The target was the F0F1 ATP synthase subunit epsilon from Caulobacteraceae.

Target sequence: MRLLITTPGAIVADHADITAVRAEDETGEFGVLPHHADLVTALSVSVVGWRHQDGRQGYCAVRGGLLTVSDGCEVAVATREAILGDDLGRLETVVKGRLTSEAEEERQARARAEHLRVQAIRQMIGFLRPQASSGGRDRP

Starting nanobody, numbered sequentially along the chain: QVQLQESGGGLVQPGGSLRLSCAASGDTSSIFLVGWYRQSPGKQRELVATITHGGRANHVYSVKGRFTISRENAKNAWYLQMNSLKPEDTGVYYCHALDYNFDSSWGQGTQVTVSS

This is the structural model for those sequences.
């Protein structure tokens, strides 16, 4: 399973050997395993976690964003800000303190943020389906 | 540490039903995802269904519409209701829990045999 995490200016994480993903939306935490149904959801200010095939783990604090699951094997996250780390407890503290405060300020200036959200969705669609001529669930 | 115990397996005729149960003990508050896996003779263990703490379920295509995963929060228990069973569903069914650190816990498995 592939996990791709992007911001408007960068690819933050791109892994092709993922066996599990944990994320959070308004309804709570959820997990994505191989063969998961297609999904589009808006992430909370939260920590995205994952496990590699060899048992190594990764974590990324995100300031909201969009998560998609395609074809049971492609997980993409588009977010305004992403902070990689290897300590879940530290990243959860960052989420509660820093990213939540910034998300509230951004919400008050929502009109300025709307075009970035559209841009992030377009960027994410581009990474999941880079060419229409390929005709499929291909990933480079 | 989480310990899982499956029950409810057995022998059933094609078209029959079984309900598998998974009971958890230990630090069950650390669980974020529970799944049922099955292993047919000579095959690798394969995912059947998952459910989150909040009740968000996902079923693989081969069992969708026939199997239903569910959770009983008050009892720290999860269930797999299996209807319209086929011989292809024969195998050992395992309960799996994934915690917030992605540590896996597995049950011992329960045998399901679908045969006339």
């Amino acid at each position: 399973m592939r996990l791709l995490i992007t911001t408007p200016g960068a690819i933050v994480a791109d892994h092709a050997d993922i066996t599990a993903v944990r994320a959070e939306d308004e309804t709570g935490e959820f997990g994505v395993l191989p063969h998961h149904a297609d999904l589009v959801t808006a992430l909370s200010v939260s920590v995205v976690g994952w496990r590699h095939q060899d048992g190594r783990q990764g974590y990324c604090a995100v300031r909201g964003g969009l998560l998609t699951v395609s074809d049971g094997c492609e997980v993409a996250v588009a977010t305004r800000e992403a902070i990689l780390g290897d300590d879940l407890g530290r990243l959860e503290t960052v989420v509660k303190g820093r990213l939540t405060s910034e998300a509230e300020e951004e919400r008050q200036a929502r009109a300025r943020a709307e075009h970035l959200r559209v841009q992030a969705i377009r960027q994410m669609i581009g990474f999941l389906r880079p060419q229409a001529s390929s005709g499929g669930r291909d990933r480079p | 540490q989480v310990q899982l115990q499956e029950s409810g397996g057995g022998l059933v005729q094609p078209g029959g039903s079984l309900r598998l149960s998974c009971a958890a003990s230990g630090d069950t508050s650390s669980i974020f995802l529970v799944g049922w896996y099955r292993q047919s003779p000579g095959k690798q263990r394969e995912l059947v269904a998952t459910i989150t703490h909040g009740g968000r379920a996902n079923h693989v295509y081969s069992v969708k519409g026939r199997f239903t995963i569910s959770r009983e929060n008050a009892k720290n228990a999860w269930y797999l209701q299996m209807n319209s069973l086929k011989p292809e569903d024969t195998g050992v069914y395992y309960c799996h829990a994934l915690d917030y650190n992605f540590d896996s816990s597995w049950g011992q498995g329960t045998q399901v045999t679908v045969s006339s």

All structures and changes in binding were predicted by computation, and none was confirmed by measurement.

## Round 1: R56M+F102H+D103R

The binder's Arg56, in CDR2, formed a salt bridge with target Asp25 and lay against Phe30. In CDR3, Phe102 nestled among target strand residues Ala20 to Arg22, Gly49 to Arg51 and Gln57, while Asp103 had no lasting contact.

With R56M+F102H+D103R, the binder was predicted to grip the target far worse than the starting design, the running best. No reliable pose emerged. Methionine could not keep the salt bridge, and histidine offered a smaller, more polar ring, but their effects could not be separated.

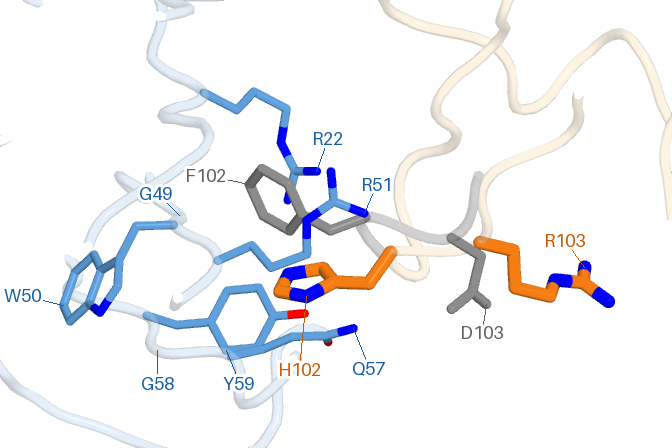
F102H+D103R overlaid on the earlier pose near target Arg22, Trp50 and Arg51, with old side chains gray, new ones orange and target residues blue. Dashes in these pictures mark polar contacts in a single prediction; some don't hold up in repeat predictions, and the text doesn't count them.

## Round 2: F32R+R56Y+N58D

In CDR1, Phe32 rested on target Arg22, Phe30 and Gly31. In CDR2, Arg56 paired with target Asp25, and Asn58 touched His36.

In the presence of these edits, predicted binding was greatly diminished, and the binder's placement was uncertain. Arginine at 32 may have repelled target Arg22, while tyrosine at 56 lacked the charge to complement Asp25.

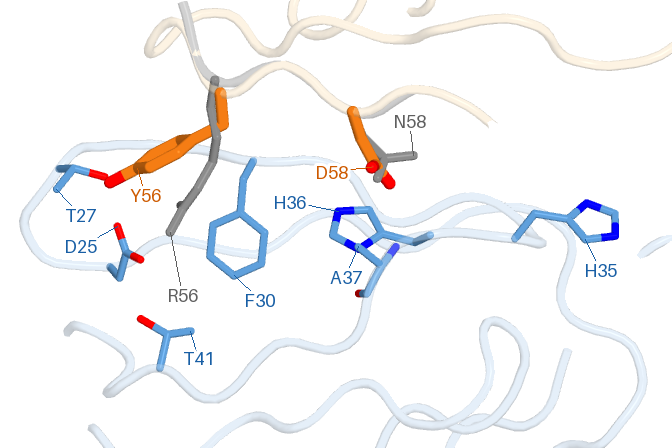
R56Y+N58D overlaid on the earlier pose near target Asp25, Phe30 and His36.

## Round 3: F32G+N58G+Y100L

Phe32 and Asn58 touched the target's Phe30 region and His36, respectively. Tyr100, in CDR3, lay along target Arg22, bonded to it through the backbone, and hydrogen-bonded to Glu29.

The prediction marked this variant as a much poorer binder, with no dependable pose. Glycine removes a side chain and loosens the backbone, so lost packing and added flexibility were both plausible causes.

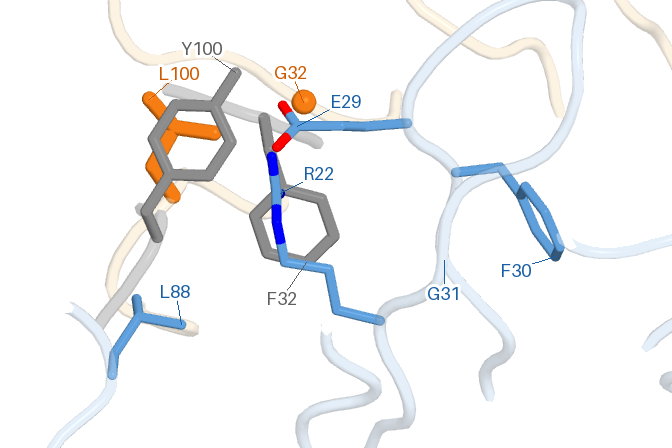
Y100L+F32G beside target Arg22, Glu29, Phe30 and Gly31.

## Round 4: F32H+R56N+S104G

Phe32 and Arg56 both leaned on target Phe30, with Arg56 also reaching Asp25. Ser104, in CDR3, only grazed target Arg51.

F32H+R56N+S104G seemed to diminish predicted affinity sharply, and the complex could not be modelled with confidence. Short, neutral asparagine was unlikely to replace arginine's reach and charge, although the other edits may have contributed.

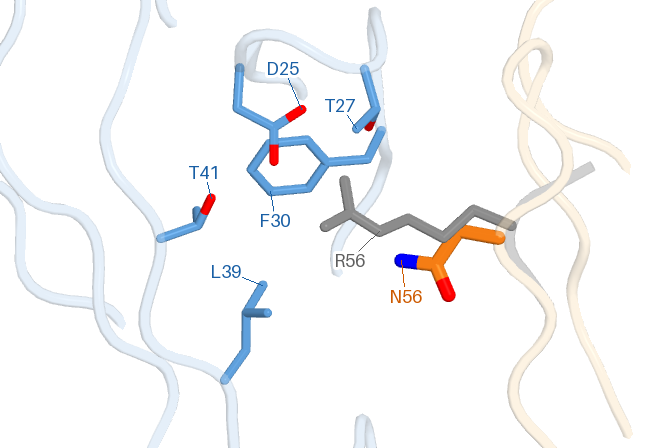
R56N overlaid on the earlier pose near target Asp25, Phe30 and Leu39.

## Round 5: T52K+D99H+F102L

Thr52, in CDR2, sat against target Phe30. In CDR3, Asp99 brushed target Arg22, and Phe102 occupied the patch around Trp50.

With these edits, the modelled grip was worse, and no trustworthy pose was found. A long, charged lysine may have fitted poorly against Phe30, or leucine may have left the Trp50 patch underfilled.

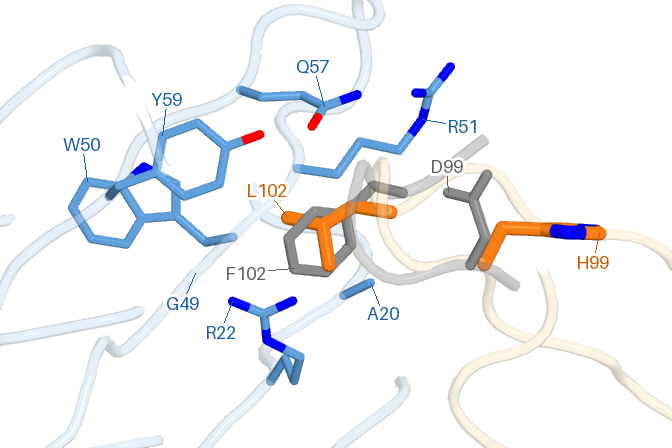
F102L+D99H beside target Ala20, Arg22, Trp50 and Arg51.

## Round 6: F102L

This edit changed only Phe102, which spanned the target's Ala20, Arg22, Trp50 and their neighbours and made a backbone hydrogen bond to Arg51.

In the presence of F102L, computed binding was diminished, again without a reliable pose. Leucine is also hydrophobic, so the site probably wanted the breadth of a flat aromatic ring. This edit alone could have accounted for the previous round's decline.

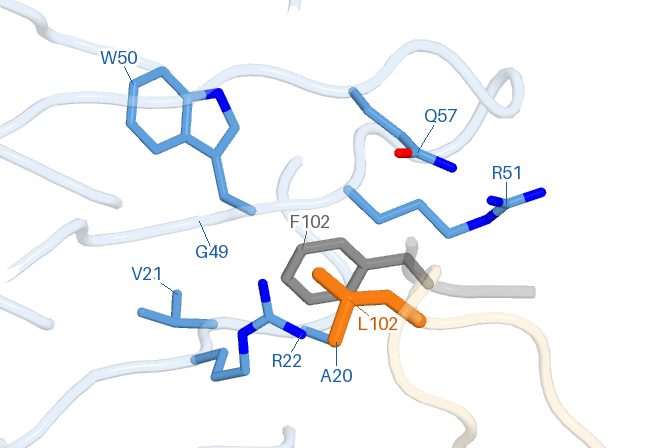
F102L among target Ala20, Val21, Arg22, Trp50 and Arg51.

## Round 7: F32L+L98F+D99E

Phe32 covered target Arg22, Phe30 and Gly31. The CDR3 residues Leu98 and Asp99 made only glancing contact with target Ala20 and Arg22, respectively.

The variant was predicted to be a far worse binder, and its position was unresolved. The contacts did not explain so large a loss from fairly conservative edits, and no single edit could be blamed.

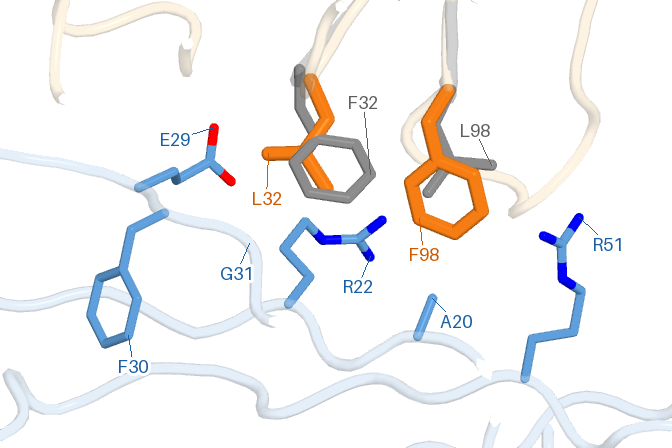
F32L+L98F overlaid on the earlier pose near target Ala20, Arg22 and Phe30.

## Round 8: T52S+Y100F+S104D

Thr52 touched target Phe30, Tyr100 lay on Arg22 and hydrogen-bonded to Glu29, and Ser104 skimmed Arg51.

T52S+Y100F+S104D seemed to enhance predicted affinity greatly, and this variant became the running best. Ser52 kept the Phe30 contact and added a hydrogen bond to the target's Gly31 backbone. Phe100 retained its hold on Arg22 and packed against Glu29 in place of the hydrogen bond. Asp104 formed a salt bridge with target Arg51. The new polar pairings plausibly helped, but the credit belonged to the set.

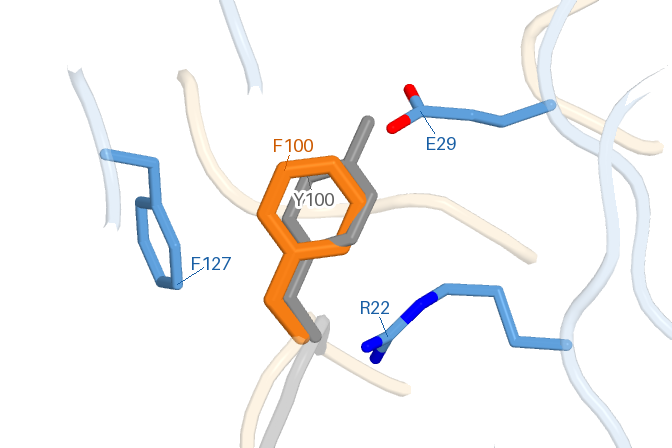
Y100F beside target Arg22 and Glu29, with the old binder overlaid on the new pose.

## Round 9: F32L

In the running best, Phe32 still rested on target Arg22, Phe30 and Gly31.

With F32L, the binder was predicted to grip better, and the edit was carried forward. Leu32 kept those contacts and also reached target Glu29, while the binder's Phe102 picked up Tyr59. The smaller hydrophobic side chain may have allowed closer seating. The loss in round 7 therefore probably reflected the accompanying edits or the different background.

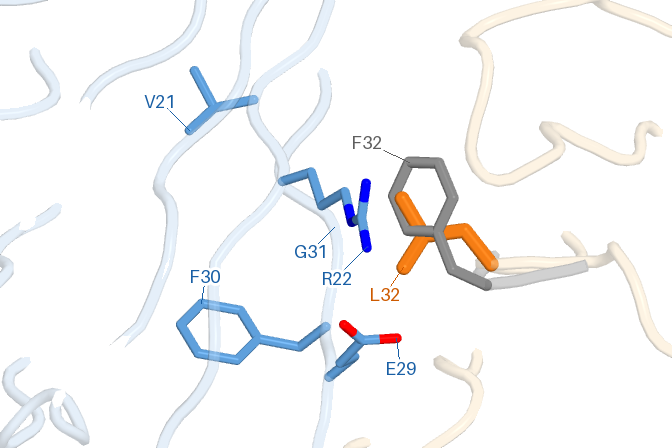
F32L beside target Arg22, Glu29, Phe30 and Gly31.

## Round 10: F102N

Phe102 now filled the target patch stretching from Ala20 and Arg22 across Trp50 to Tyr59.

In the presence of F102N, predicted binding fell steeply, and no convincing pose remained. A small polar amide presumably could not replace the ring's broad packing surface, consistent with the result for leucine.

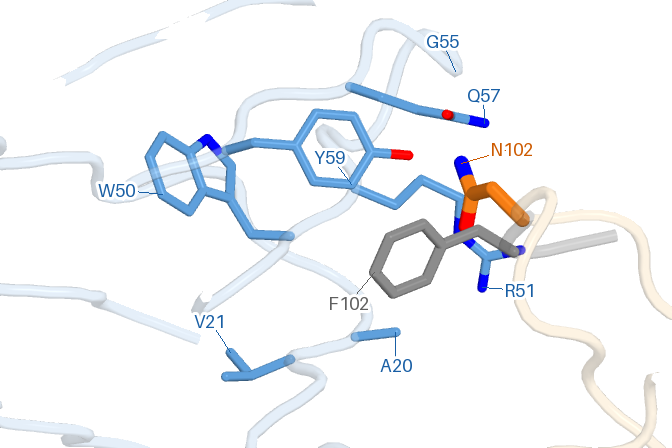
F102N overlaid on the earlier pose near target Ala20, Trp50, Arg51 and Tyr59.

## Round 11: S52T+G54F+N58D

All of these edits lay in CDR2. Ser52 bonded to the target's Gly31 backbone, Gly54 paired backbone to backbone with Glu29, and Asn58 touched His36 and bonded to the Ala37 backbone.

Modelling labelled this a far poorer binder and could not place it reliably. Threonine had been tolerated in the starting design, which cast more suspicion on the other edits. Phenylalanine may have distorted the loop at 54, and aspartate lacked asparagine's side-chain hydrogen bond donor.

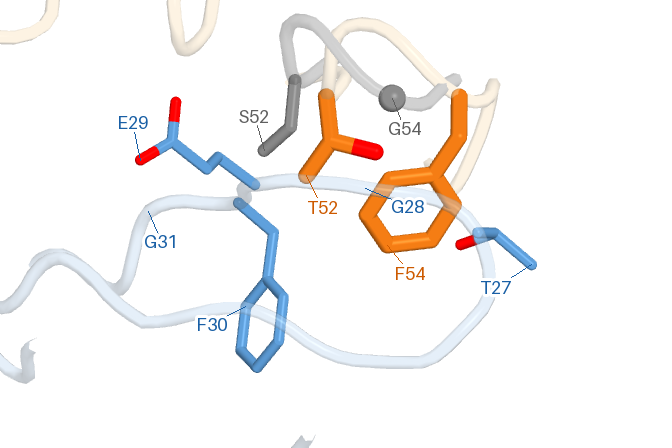
G54F+S52T beside target Gly28, Glu29, Phe30 and Gly31.

## Round 12: L32I+S52N+R56L

Leu32 contacted target Arg22 and Glu29 through Gly31. Ser52 met Phe30 and Gly31, while Arg56 bridged to Asp25 and lay on Phe30 and Leu39.

These edits seemed to diminish computed affinity severely. Asn52 preserved serine's contacts, but Ile32 held only Arg22 and Leu56 merely brushed Leu39. The binder's Asn58 gained packing on target Ala37, yet its Leu33 left Gly31, its framework Leu47 left target Leu33, and its Gly54 lost Glu29. Isoleucine's different branching and the missing salt bridge may together have loosened this side of the interface.

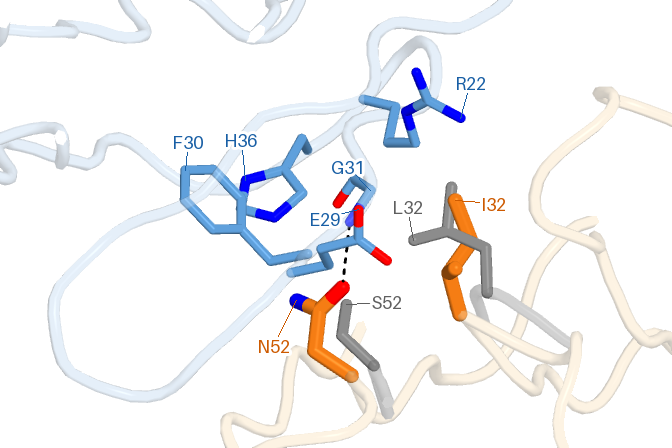
L32I+S52N beside target Arg22, Glu29, Phe30 and Gly31.

## Round 13: L32E+N101R+F102I

Leu32 sat by target Glu29 and Phe30. In CDR3, Asn101 made a backbone hydrogen bond to target Gln57, and Phe102 covered the Trp50 patch.

With these edits, the expected grip was far worse, and the pose was uncertain. Glutamate put a like charge near target Glu29, and isoleucine removed the ring at 102. Either could have mattered, as could the added arginine.

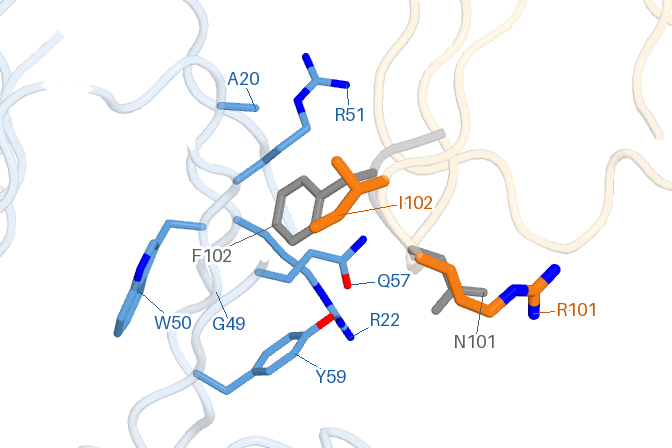
F102I+N101R overlaid on the earlier pose near target Arg22, Trp50, Arg51 and Gln57.

## Round 14: L33Q+N58E

The binder's Leu33, in CDR1, rested on the target's Gly31 and Leu33. Asn58 engaged the target loop at His36 and Ala37.

In the presence of L33Q+N58E, modelled binding was diminished. Gln33 stayed on Gly31 and bonded to its backbone but lost target Leu33, while Glu58 only skimmed Leu39. The binder's Ser52 and Gly54 lost their hydrogen bonds, and Arg56 left Leu39. The new bond apparently did not repay these losses.

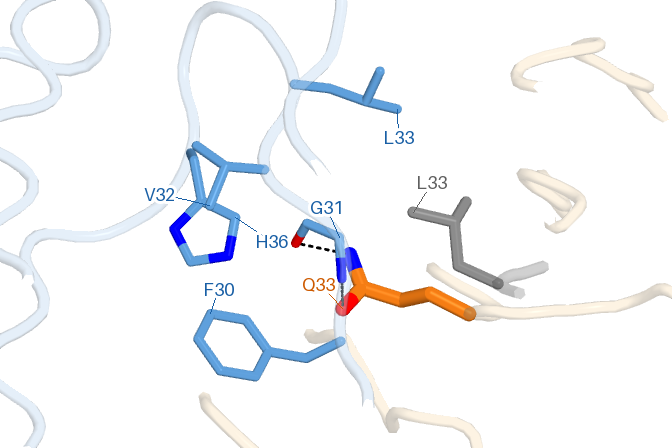
L33Q beside target Phe30, Gly31 and Leu33.

## Round 15: S52D+F100V+F102L

Ser52 bonded to the target's Gly31 backbone, Phe100 lay on Arg22 and Glu29, and Phe102 filled the Trp50 patch.

The prediction was for a much weaker binder. Asp52 kept Phe30 but lost the hydrogen bond, Val100 scarcely reached its partners, and Leu102 gave up Ala20, Gly49 and Tyr59. The binder's Leu47 and Gly54 also lost contacts. New packing by Asn58 on target Ala37 and Leu98 on Ala20 apparently could not offset the removal of both rings and the serine hydroxyl.

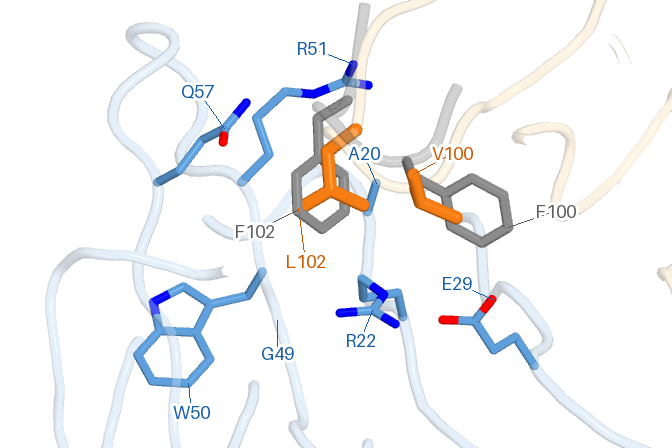
F102L+F100V beside target Arg22, Glu29, Trp50 and Arg51.

## Round 16: A57T+D99T

Neither Ala57 in CDR2 nor Asp99 in CDR3 touched the target consistently in the running best.

A57T+D99T seemed to enhance predicted affinity, and both edits were carried forward. Neither threonine made a lasting contact, so the interface did not explain the gain. An indirect effect on loop shape or overall charge was possible.

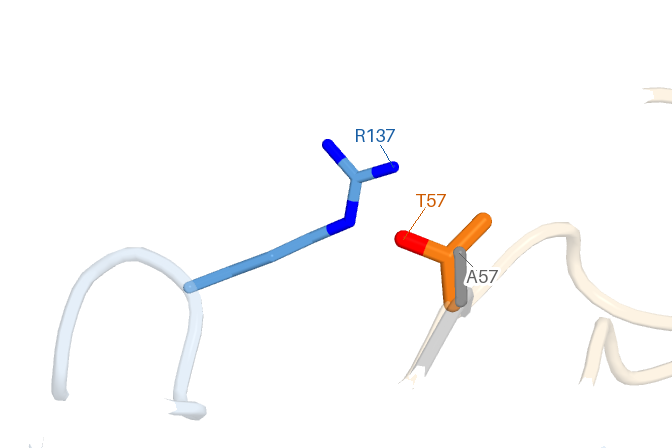
A57T shown with target Arg137.

## Round 17: S52T+F102L+D104S

Ser52 bonded to the target's Gly31 backbone, Phe102 covered the Trp50 patch, and Asp104 paired with Arg51.

With these edits, the predicted grip was far worse, with no dependable pose. They reversed two edits from round 8 and repeated the unfavorable F102L. Losing both the ring and the salt bridge probably weakened the hold around target Arg51.

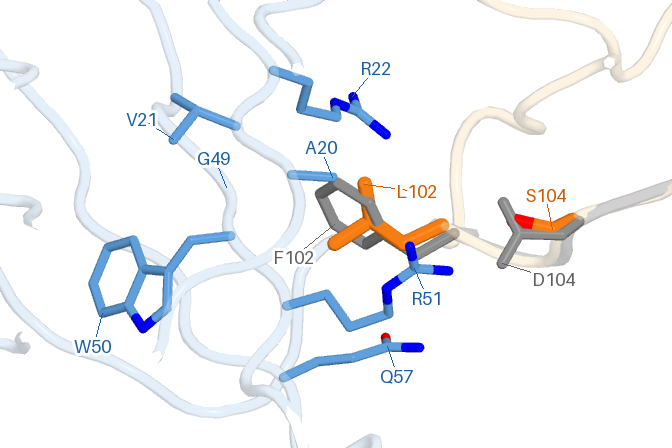
F102L+D104S overlaid on the earlier pose near target Arg22, Trp50 and Arg51.

## Round 18: L32K

Leu32 lay among target Arg22, Glu29, Phe30 and Gly31.

In the presence of L32K, computed binding dropped sharply, and the binder could not be placed with confidence. Although target Glu29 offered a possible partner, lysine probably suffered from burying its charge near Arg22 and from losing leucine's compact fit.

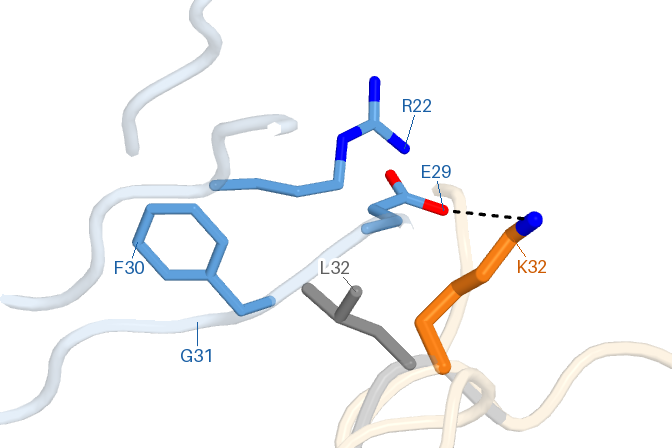
L32K beside target Arg22, Glu29, Phe30 and Gly31.

## What the target wanted

The overall best design came from round 16 and carried F32L+T52S+A57T+D99T+Y100F+S104D. Its interface was modelled with confidence, and it was predicted to bind far better than the start.

Final sequence: QVQLQESGGGLVQPGGSLRLSCAASGDTSSILLVGWYRQSPGKQRELVATISHGGRTNHVYSVKGRFTISRENAKNAWYLQMNSLKPEDTGVYYCHALTFNFDDSWGQGTQVTVSS

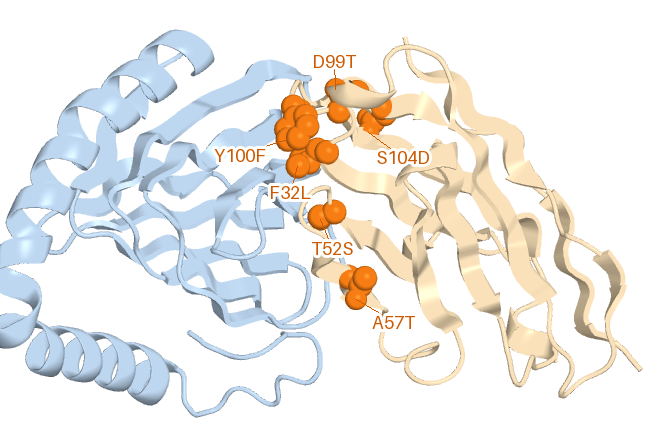
The final complex, with the target pale blue, the binder pale orange and side chains that differ from the start as orange spheres.

The clearest evidence came from single edits. The predictions favored phenylalanine at binder position 102, across the target's Trp50 patch, over leucine or asparagine. At 32, against target Arg22 and Glu29 through Gly31, they favored compact, hydrophobic leucine over phenylalanine and disfavored lysine.

Other preferences rested on combined edits and were less certain. The predictions favored an aromatic ring at 100 along target Arg22, and complementary charges in Arg56 for target Asp25 and Asp104 for target Arg51. They also favored small Ser52 and Gly54 against the target's Glu29 to Gly31 backbone, Asn58 at its His36 loop, and the binder's Leu33 and Leu47 against target Leu33. The threonines at 57 and 99 helped as a pair, for no evident reason.

The changes to avoid, on these predictions, were replacing the CDR3 rings with smaller side chains, placing a charge at 32 or an acid at 58, and giving up either salt bridge.